# Side-chain requirements for a nanobody against a DUF3783 domain-containing protein

The site on this DUF3783 domain-containing protein posed a problem of mixed chemistry. Nonpolar side chains on helices, a strand and loops lay among charged ones, so a binder had to cover greasy surface without leaving buried charges unpaired.

Target sequence: MPCAVLWGLPSDGEKGASVRAILHDMGVVTRTVTPEHLGDTAGACARLAGFRPAPMPYTGPSPECEEFVLLCGLSDAQVDEYLEKSREAGCVVPHKALLTKINRTWPLNLLMKAVVEEHERLN

Starting nanobody (VHH, 122 residues): QVQLQESGGGLVQAGGSLRLSCAASGNIFSIYSMGWYRQAPGKEREFVASILSFGSTLYADSVKGRFTISRDNAKNTVYLQMNSLKPEDTAVYYCAVEKSPIIRSLRDHDYWGQGTQVTVSS

Predicted structure:
């Protein structure tokens, strides 16, 4: 089942609502991350089978990115559609990643850090 | 395709050290991350440490300060220096590479080694 893990995009905010509307119209479930769960693996945040929340709440530093989108289980066509619709609607989230067999094991805060760093080096 | 060759595992007493190596060969262009993961019997495979394409390193909290990941770019080899080893570090350690984090197709983007056993005795 495709889903999107969202950080810094509250559902009652204009941008967070626009991102969710696009994803829901595409049949993609959205999941909101709260600060105490930033230490959960990306797989746990996406609620993959066999992944469990961390036993202790996250107490580390806040992510450098203010907004983050993790796309999970979307086809290539669906990823392209999300990227185009978010651009057309003016709700592009710059820091984003796809869930992989490797990064699903990473604590979400570390995946965010890696994405921020790689995004800055490539742009 | 990428081939990964791990070495350096073994038996060590608590408080001891080991150095793991993983050499990558084959189609190694566009590698985004090289890292180490471990799996103890009956547990999920978990993240240990990774080194990113431009040299930044990431560590799981459980190993921070004890383990150091490094890379020899000329050999396309990543190392995990494991100090102050504890019985809880006992696991099969896997090297893995991921070629690209950029949003696009994910087919054939992750590669895993065969694993090397690390056993830390009391």
């Amino acid at each position: 089942m495709p889903c999107a893990v969202l950080w810094g995009l509250p559902s009652d905010g204009e941008k967070g609502a626009s991102v969710r509307a696009i994803l829901h119209d595409m049949g993609v479930v959205t999941r909101t991350v709260t600060p105490e769960h930033l230490g959960d693996t990306a797989g746990a945040c996406a609620r993959l089978a066999g992944f469990r929340p961390a036993p202790m709440p996250y107490t580390g530093p806040s992510p450098e990115c203010e907004e983050f989108v993790l796309l999970c289980g979307l086809s290539d066509a669906q990823v392209d559609e999300y990227l185009e619709k978010s651009r057309e609607a003016g709700c592009v989230v710059p820091h984003k990643a796809l869930l992989t067999k490797i990064n699903r094991t990473w604590p979400l805060n570390l995946l965010m850090k890696a994405v921020v760093e790689e995004h800055e080096r490539l742009n | 395709q990428v081939q990964l060759q791990e070495s350096g595992g073994g038996l060590v007493q608590a408080g001891g050290s080991l150095r793991l190596s993983c050499a990558a060969s084959g189609n190694i262009f566009s590698i985004y991350s090289m890292g180490w993961y471990r799996q103890a019997p009956g547990k999920e495979r978990e993240f240990v440490a990774s080194i990113l394409s431009f040299g930044s390193t990431l560590y799981a909290d459980s190993v921070k300060g004890r383990f150091t990941i490094s890379r020899d770019n000329a050999k396309n080899t990543v190392y995990l220096q494991m100090n102050s080893l504890k019985p809880e570090d006992t696991a099969v350690y896997y090297c893995a590479v991921e070629k690209s984090p950029i949003i696009r197709s994910l087919r054939d983007h992750d590669y895993w080694g065969q694993g090397t056993q690390v056993t830390v005795s009391s």

All structures and changes in binding were computed, not measured. Residues are numbered sequentially along each chain, not by an antibody scheme.

In the starting model, binder Y37, F47, S50 and L58 surrounded target W106, while binder A96, E98, D110 and W112 gathered around target I102. The second binding loop, CDR2, lay along the target helix bearing A114 and R121, and CDR3 reached the target strand K96–L98. A script chose the edits, applying each set to the best design so far, called the reference.

## 1. A96->V/E98->H/L106->V

With A96->V/E98->H/L106->V applied, the reference was predicted to remain the far better binder. In CDR3, A96 and E98 had rested against target I102, E98 had hydrogen-bonded to target T100, and L106 had covered target L98 and T100. The variant could not be placed reliably. Crowding near target I102 or loss of the carboxylate may have contributed.

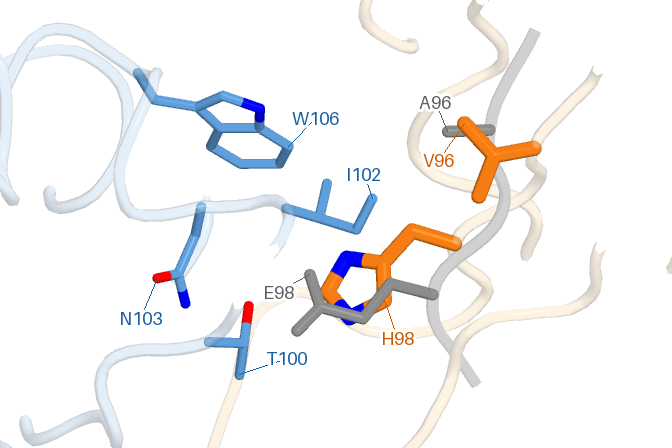
Binder edits E98->H/A96->V near target T100, I102 and W106, with old side chains gray, new ones orange and target residues blue. Each close-up shows one of several predicted models, with close polar atoms joined by dashes; the discussion ignores those that don't recur across predictions.

## 2. S56->A/I102->F/L106->F

Following S56->A/I102->F/L106->F, the binder was expected to bind much less tightly, and its position became uncertain. Alanine lacked the hydroxyl for the hydrogen bond from CDR2 S56 to target E117. In CDR3, binder I102 had only grazed target L98 and L122, whereas L106 already fitted against target L98 and T100, where a rigid ring may have been awkward.

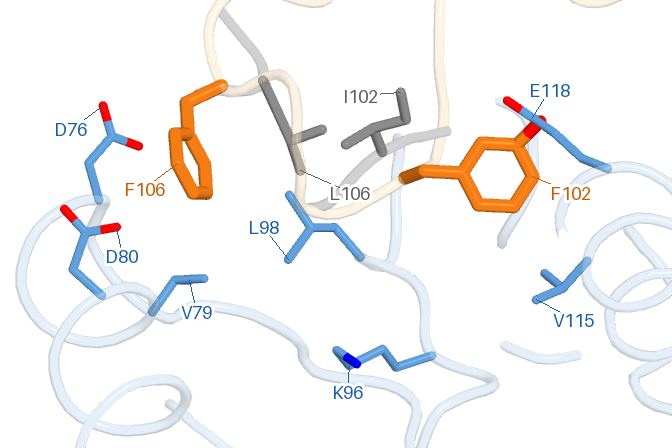
Binder edits I102->F/L106->F near target K96, L98, V115 and E118.

## 3. S56->N/I103->W

Compared with the reference, the binder carrying S56->N/I103->W showed a large loss of predicted affinity. CDR3 I103 had nestled among target V79, L83 and K96–L98. No dependable complex emerged, but an indole may have been too bulky from this position, and asparagine may have disturbed the bond to target E117.

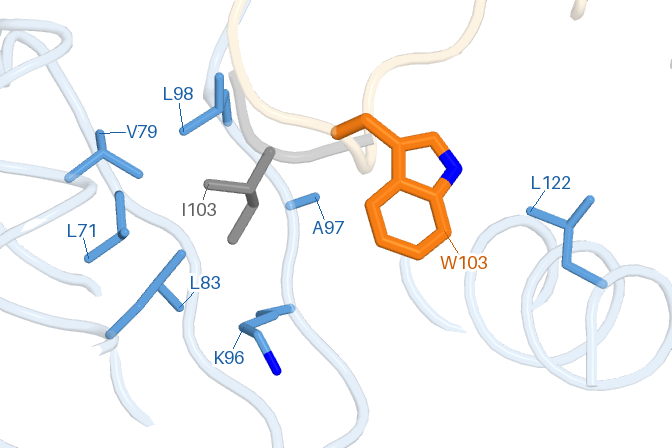
Binder edit I103->W among target V79, L83, K96 and L98.

## 4. L58->K/D110->L

Taken alone, the L58->K/D110->L variant was predicted to bind far less tightly than the reference, and it had no well-defined binding mode. Lysine brought a positive charge to where CDR2 L58 had met target W106 and K113, suggesting repulsion. Leucine removed a negative charge where CDR3 D110 had lain against target K101 and I102.

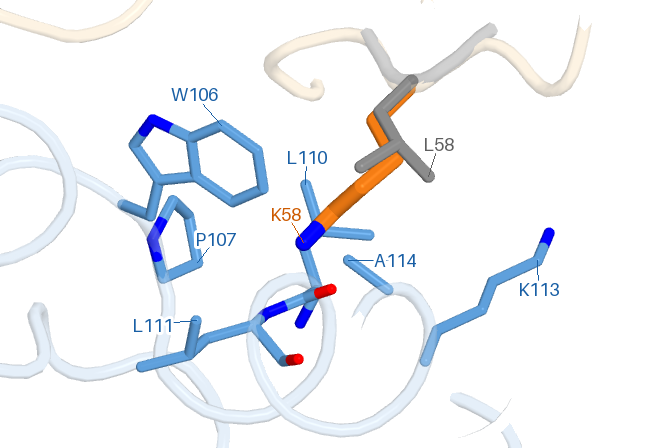
Binder edit L58->K near target W106, L110 and K113, with the variant overlaid on the earlier pose.

## 5. Y59->D/I103->L

Once Y59->D/I103->L was introduced, the reference remained the better binder in the prediction. CDR2 position 59 merely brushed target L110 before and after. Binder L103 kept target K96 but lost V79, L83, A97 and L98, suggesting that side-chain branching mattered in this hollow. A new contact between binder E44 and target G50 apparently did not compensate.

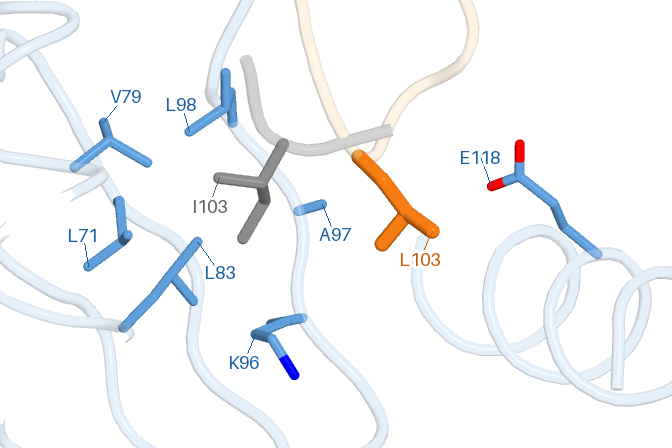
Binder edit I103->L among target V79, L83, K96, A97 and L98.

## 6. Y59->K/R104->N

After Y59->K/R104->N, modelled binding was much weaker. Binder position 59 still skimmed target L110, and CDR3 position 104 lost its faint contact with target L98. Binder S50 left target W106, while binder F47 and I102 gained target T105 and V115, respectively. These modest changes did not explain so large a loss.

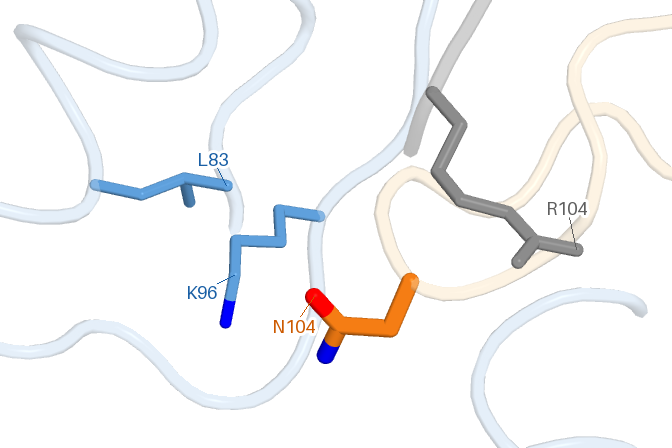
Binder edit R104->N near target L83 and K96, with the old binder overlaid on the new pose.

## 7. S33->T/L52->I/F54->R

Relative to the reference, the binder with S33->T/L52->I/F54->R showed a steep fall in computed affinity and no trustworthy placement. CDR1 S33 had scarcely reached target W106, while CDR2 L52 and F54 had covered target A114 and R121, respectively. An aromatic ring can stack on arginine, whereas a second arginine may have repelled it.

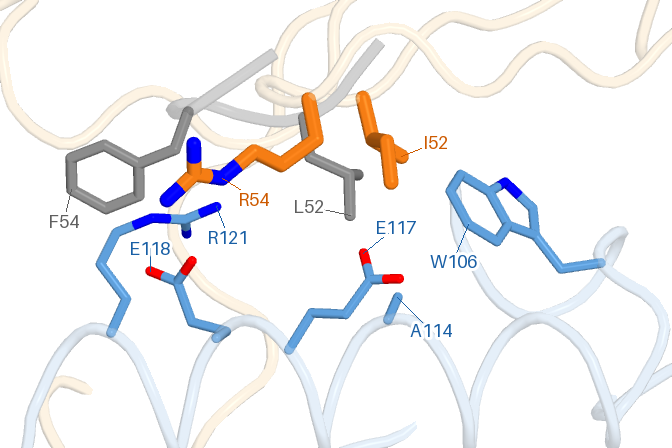
Binder edits L52->I/F54->R facing target A114, E117, E118 and R121.

## 8. Y32->L/S53->D/R107->G

The Y32->L/S53->D/R107->G variant was expected to bind far more weakly than the reference, and its geometry was unresolved. CDR1 Y32 had hydrogen-bonded to the backbone of target A114 and leaned on E118, and CDR3 R107 had formed a salt bridge with target D76. Neither replacement side chain could make those bonds. CDR2 D53 also put an acid near target E118, a possible source of repulsion.

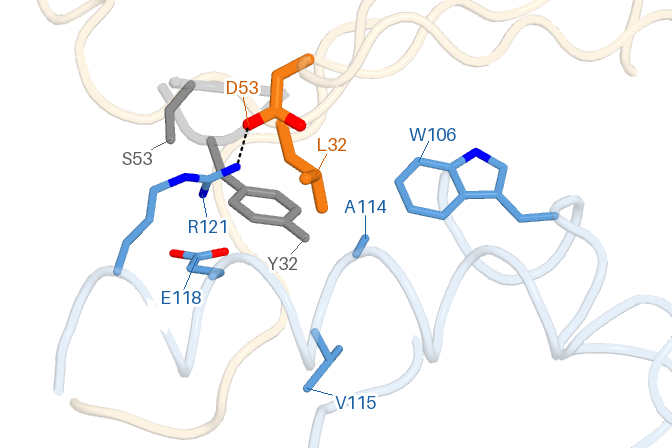
Binder edits Y32->L/S53->D near target A114, E118 and R121.

## 9. S33->R/Y59->M/S105->W

With S33->R/Y59->M/S105->W in place, the reference was predicted to be outperformed, and this variant replaced it. Binder S33 had hardly touched target W106, but R33 lay against it and formed a salt bridge with target E118. CDR3 position 105, formerly at the fringe of target D76, now set an indole against target L71, V79 and K96–L98. Binder M59 stayed marginal to target L110. The ion pair and nonpolar burial were plausible contributors, though neither was isolated.

The binder also shifted, and its I103 moved to target V115, E118 and L122. Binder E44 gained target G50 and F51, and binder P101 gained target L122. Binder Y32 and E98 lost their hydrogen bonds, and L52 left target A114.

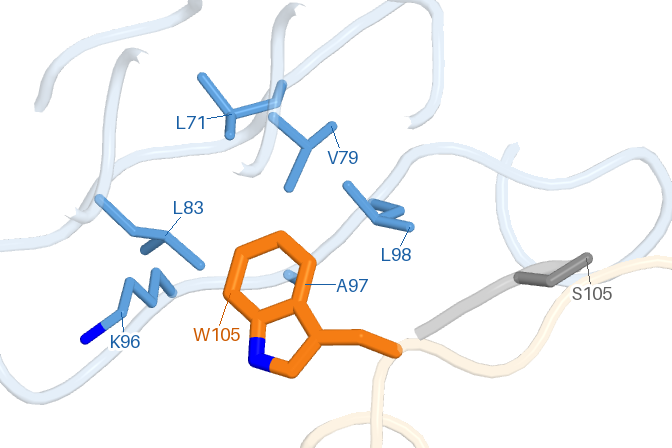
Binder edit S105->W near target L71, V79, K96 and L98, with the old binder overlaid on the new pose.

## 10. S50->T/F54->N

Following S50->T/F54->N, the binder was predicted to hold the target much less tightly than the new reference, with no reliable pose. In CDR2, an added methyl may have crowded the spot where S50 met target W106. Asparagine, like arginine in variant 7, removed the aromatic face that F54 had offered target R121.

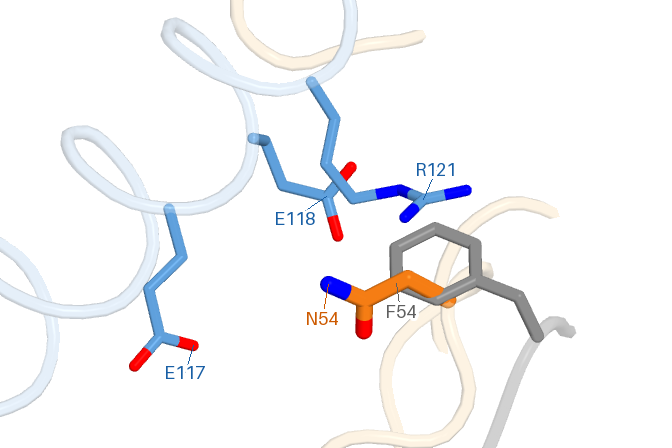
Binder edit F54->N beside target E117, E118 and R121.

## 11. I103->R/W105->N/D110->I

Against the reference, the binder carrying I103->R/W105->N/D110->I showed a large drop in predicted affinity and could not be positioned with confidence. Binder I103 had covered target V115, E118 and L122, and W105 had filled the hollow by target L98. Polar replacements probably suited these largely greasy surfaces poorly. Binder position 110 also lost its carboxylate beside target I102.

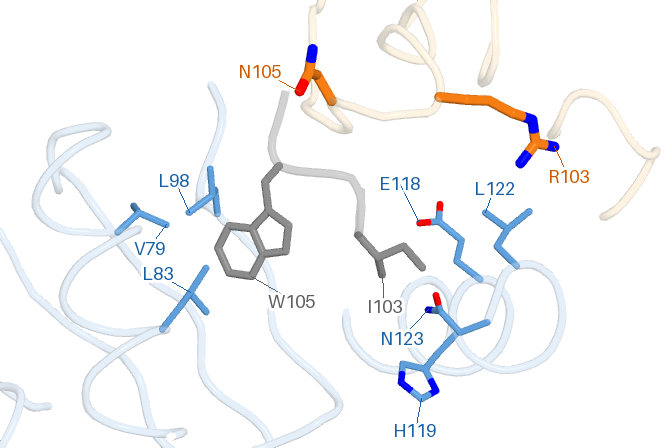
Binder edits W105->N/I103->R near target V79, L98, E118 and L122, with the variant overlaid on the earlier pose.

## 12. L58->V/D110->L

Considered alone, the L58->V/D110->L variant was computed to bind far less tightly than the reference, and its contacts were uncertain. Valine may have been too short to span target W106, K113 and A114 as binder L58 had. Replacing binder D110, next to target I102, with a nonpolar residue again accompanied a large loss, although never as a lone edit.

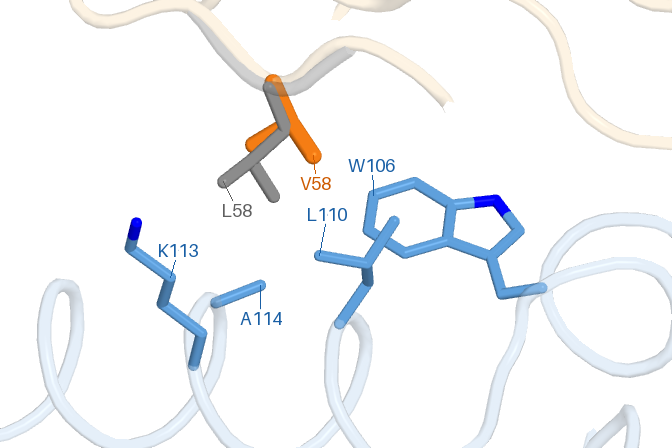
Binder edit L58->V near target W106, K113 and A114, with the variant overlaid on the earlier pose.

## 13. R33->F/R104->K

When R33->F/R104->K was made, the reference stayed by far the better predicted binder, and no convincing complex formed. Phenylalanine might still have touched target W106 but could not replace the salt bridge from binder R33 to target E118. That seemed the likelier cause, since binder R104 had only glancing contact with target L122.

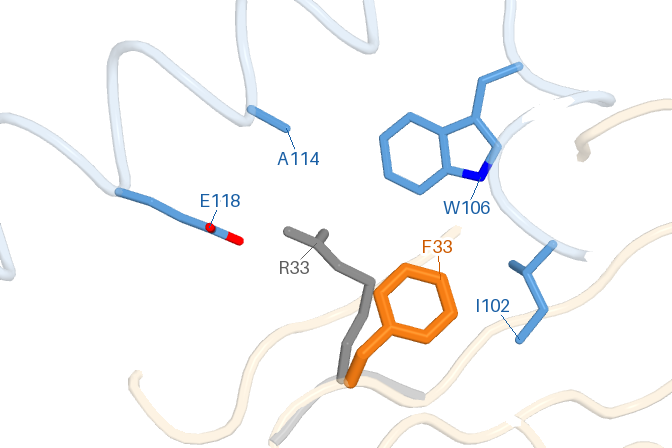
Binder edit R33->F near target W106 and E118, with the variant overlaid on the earlier pose.

## 14. R107->I/D108->S

After R107->I/D108->S, the binder was expected to bind more tightly, and it became the reference. CDR3 R107 had paired with target D76, hydrogen-bonded to the backbone of target L74 and rested on target L98. Binder I107 only grazed L98, and S108 lightly met target T100, where D108 had lacked a steady partner.

Binder L52 regained target A114 and F54 reached target L122. Meanwhile, binder E44 left target F51, P101 left target L122, and binder I102 lost a backbone hydrogen bond to target E118. The contacts did not readily explain the gain, although exposed salt bridges often contribute little in water.

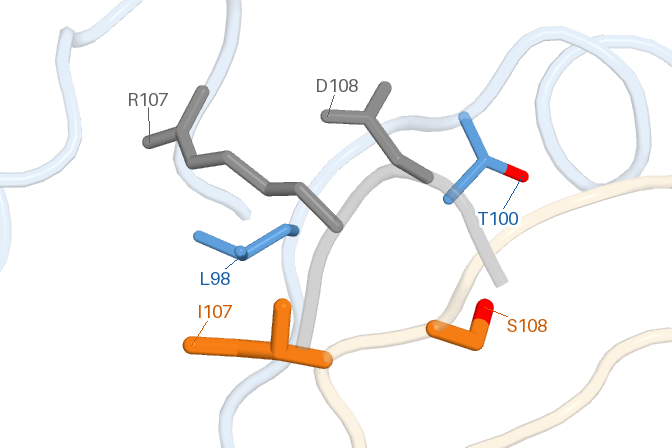
Binder edits R107->I/D108->S near target L98 and T100, with the old binder overlaid on the new pose.

## 15. S100->K/I107->R

In comparison to the reference, the binder bearing S100->K/I107->R showed a large loss of computed affinity. Binder R107 recovered its bonds to target D76 and L74, the lost contacts of binder E44, P101 and I102 returned, and L52 again left target A114. CDR3 position 100 had no steady contact either way. Together with variant 14, this suggested that the arrangement accompanying R107 was less favorable, though the lysine could also have been responsible.

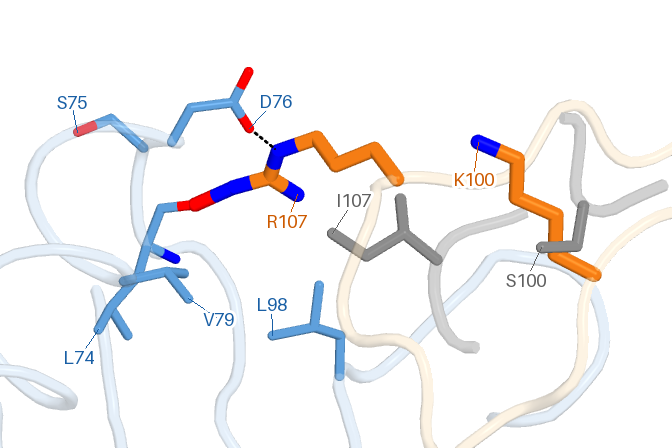
Binder edits I107->R/S100->K with target L74, D76 and L98, the old binder overlaid on the new pose.

## 16. Y32->Q/L58->I

Taken alone, the Y32->Q/L58->I variant was predicted to bind more tightly than the reference, and both edits were kept. CDR1 Q32 touched target E118 less than tyrosine had, while CDR2 I58 retained leucine's contacts with target W106, L110, K113 and A114. The benefit may have been indirect: binder L106 settled onto target K96 and L98, and D110 gained a hydrogen bond to the backbone of target K101.

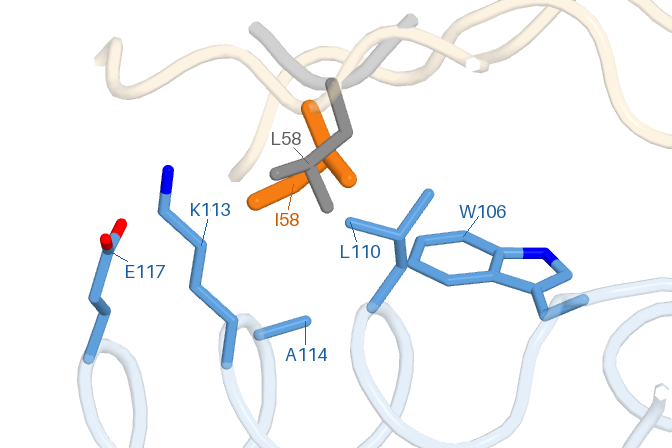
Binder edit L58->I against target W106, L110, K113 and A114.

## What the predictions favored

Variant 16 was the best design overall, with a confidently modelled interface and far better predicted binding than the start. It carried Y32->Q/S33->R/L58->I/Y59->M/S105->W/R107->I/D108->S.

Final sequence: QVQLQESGGGLVQAGGSLRLSCAASGNIFSIQRMGWYRQAPGKEREFVASILSFGSTIMADSVKGRFTISRDNAKNTVYLQMNSLKPEDTAVYYCAVEKSPIIRWLISHDYWGQGTQVTVSS

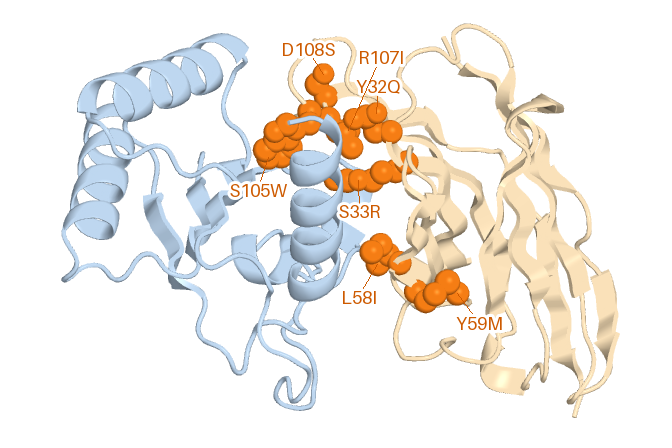
The final complex, with the target pale blue, the binder pale orange and side chains differing from the start as orange spheres.

The predictions favored enclosing the target's nonpolar residues. Target W106 was surrounded by binder aromatics Y37 and F47, small S50, aliphatic I58, and R33, which also paired with target E118. Target I102 was enclosed by binder Y37, A96, E98, W112 and D110, the last hydrogen-bonding to the backbone of target K101 and I102.

Along the target helix, the favored binder offered aliphatic L52 to A114, the S56 hydroxyl to E117, and aromatic F54 to R121 and L122. The target strand called for large nonpolar CDR3 residues, although its partner changed between designs. In the final model, binder L106 covered target K96–L98, W105 lay against target K96, H119 and L122, and R104 paired with target D80.

Because edits always came in groups, the cautions remained inferences. The predictions argued against removing binder R33 or the ring at 54, placing lysine or valine at 58, making 103 and 105 polar, and making 110 nonpolar. They did not require a salt bridge to target D76.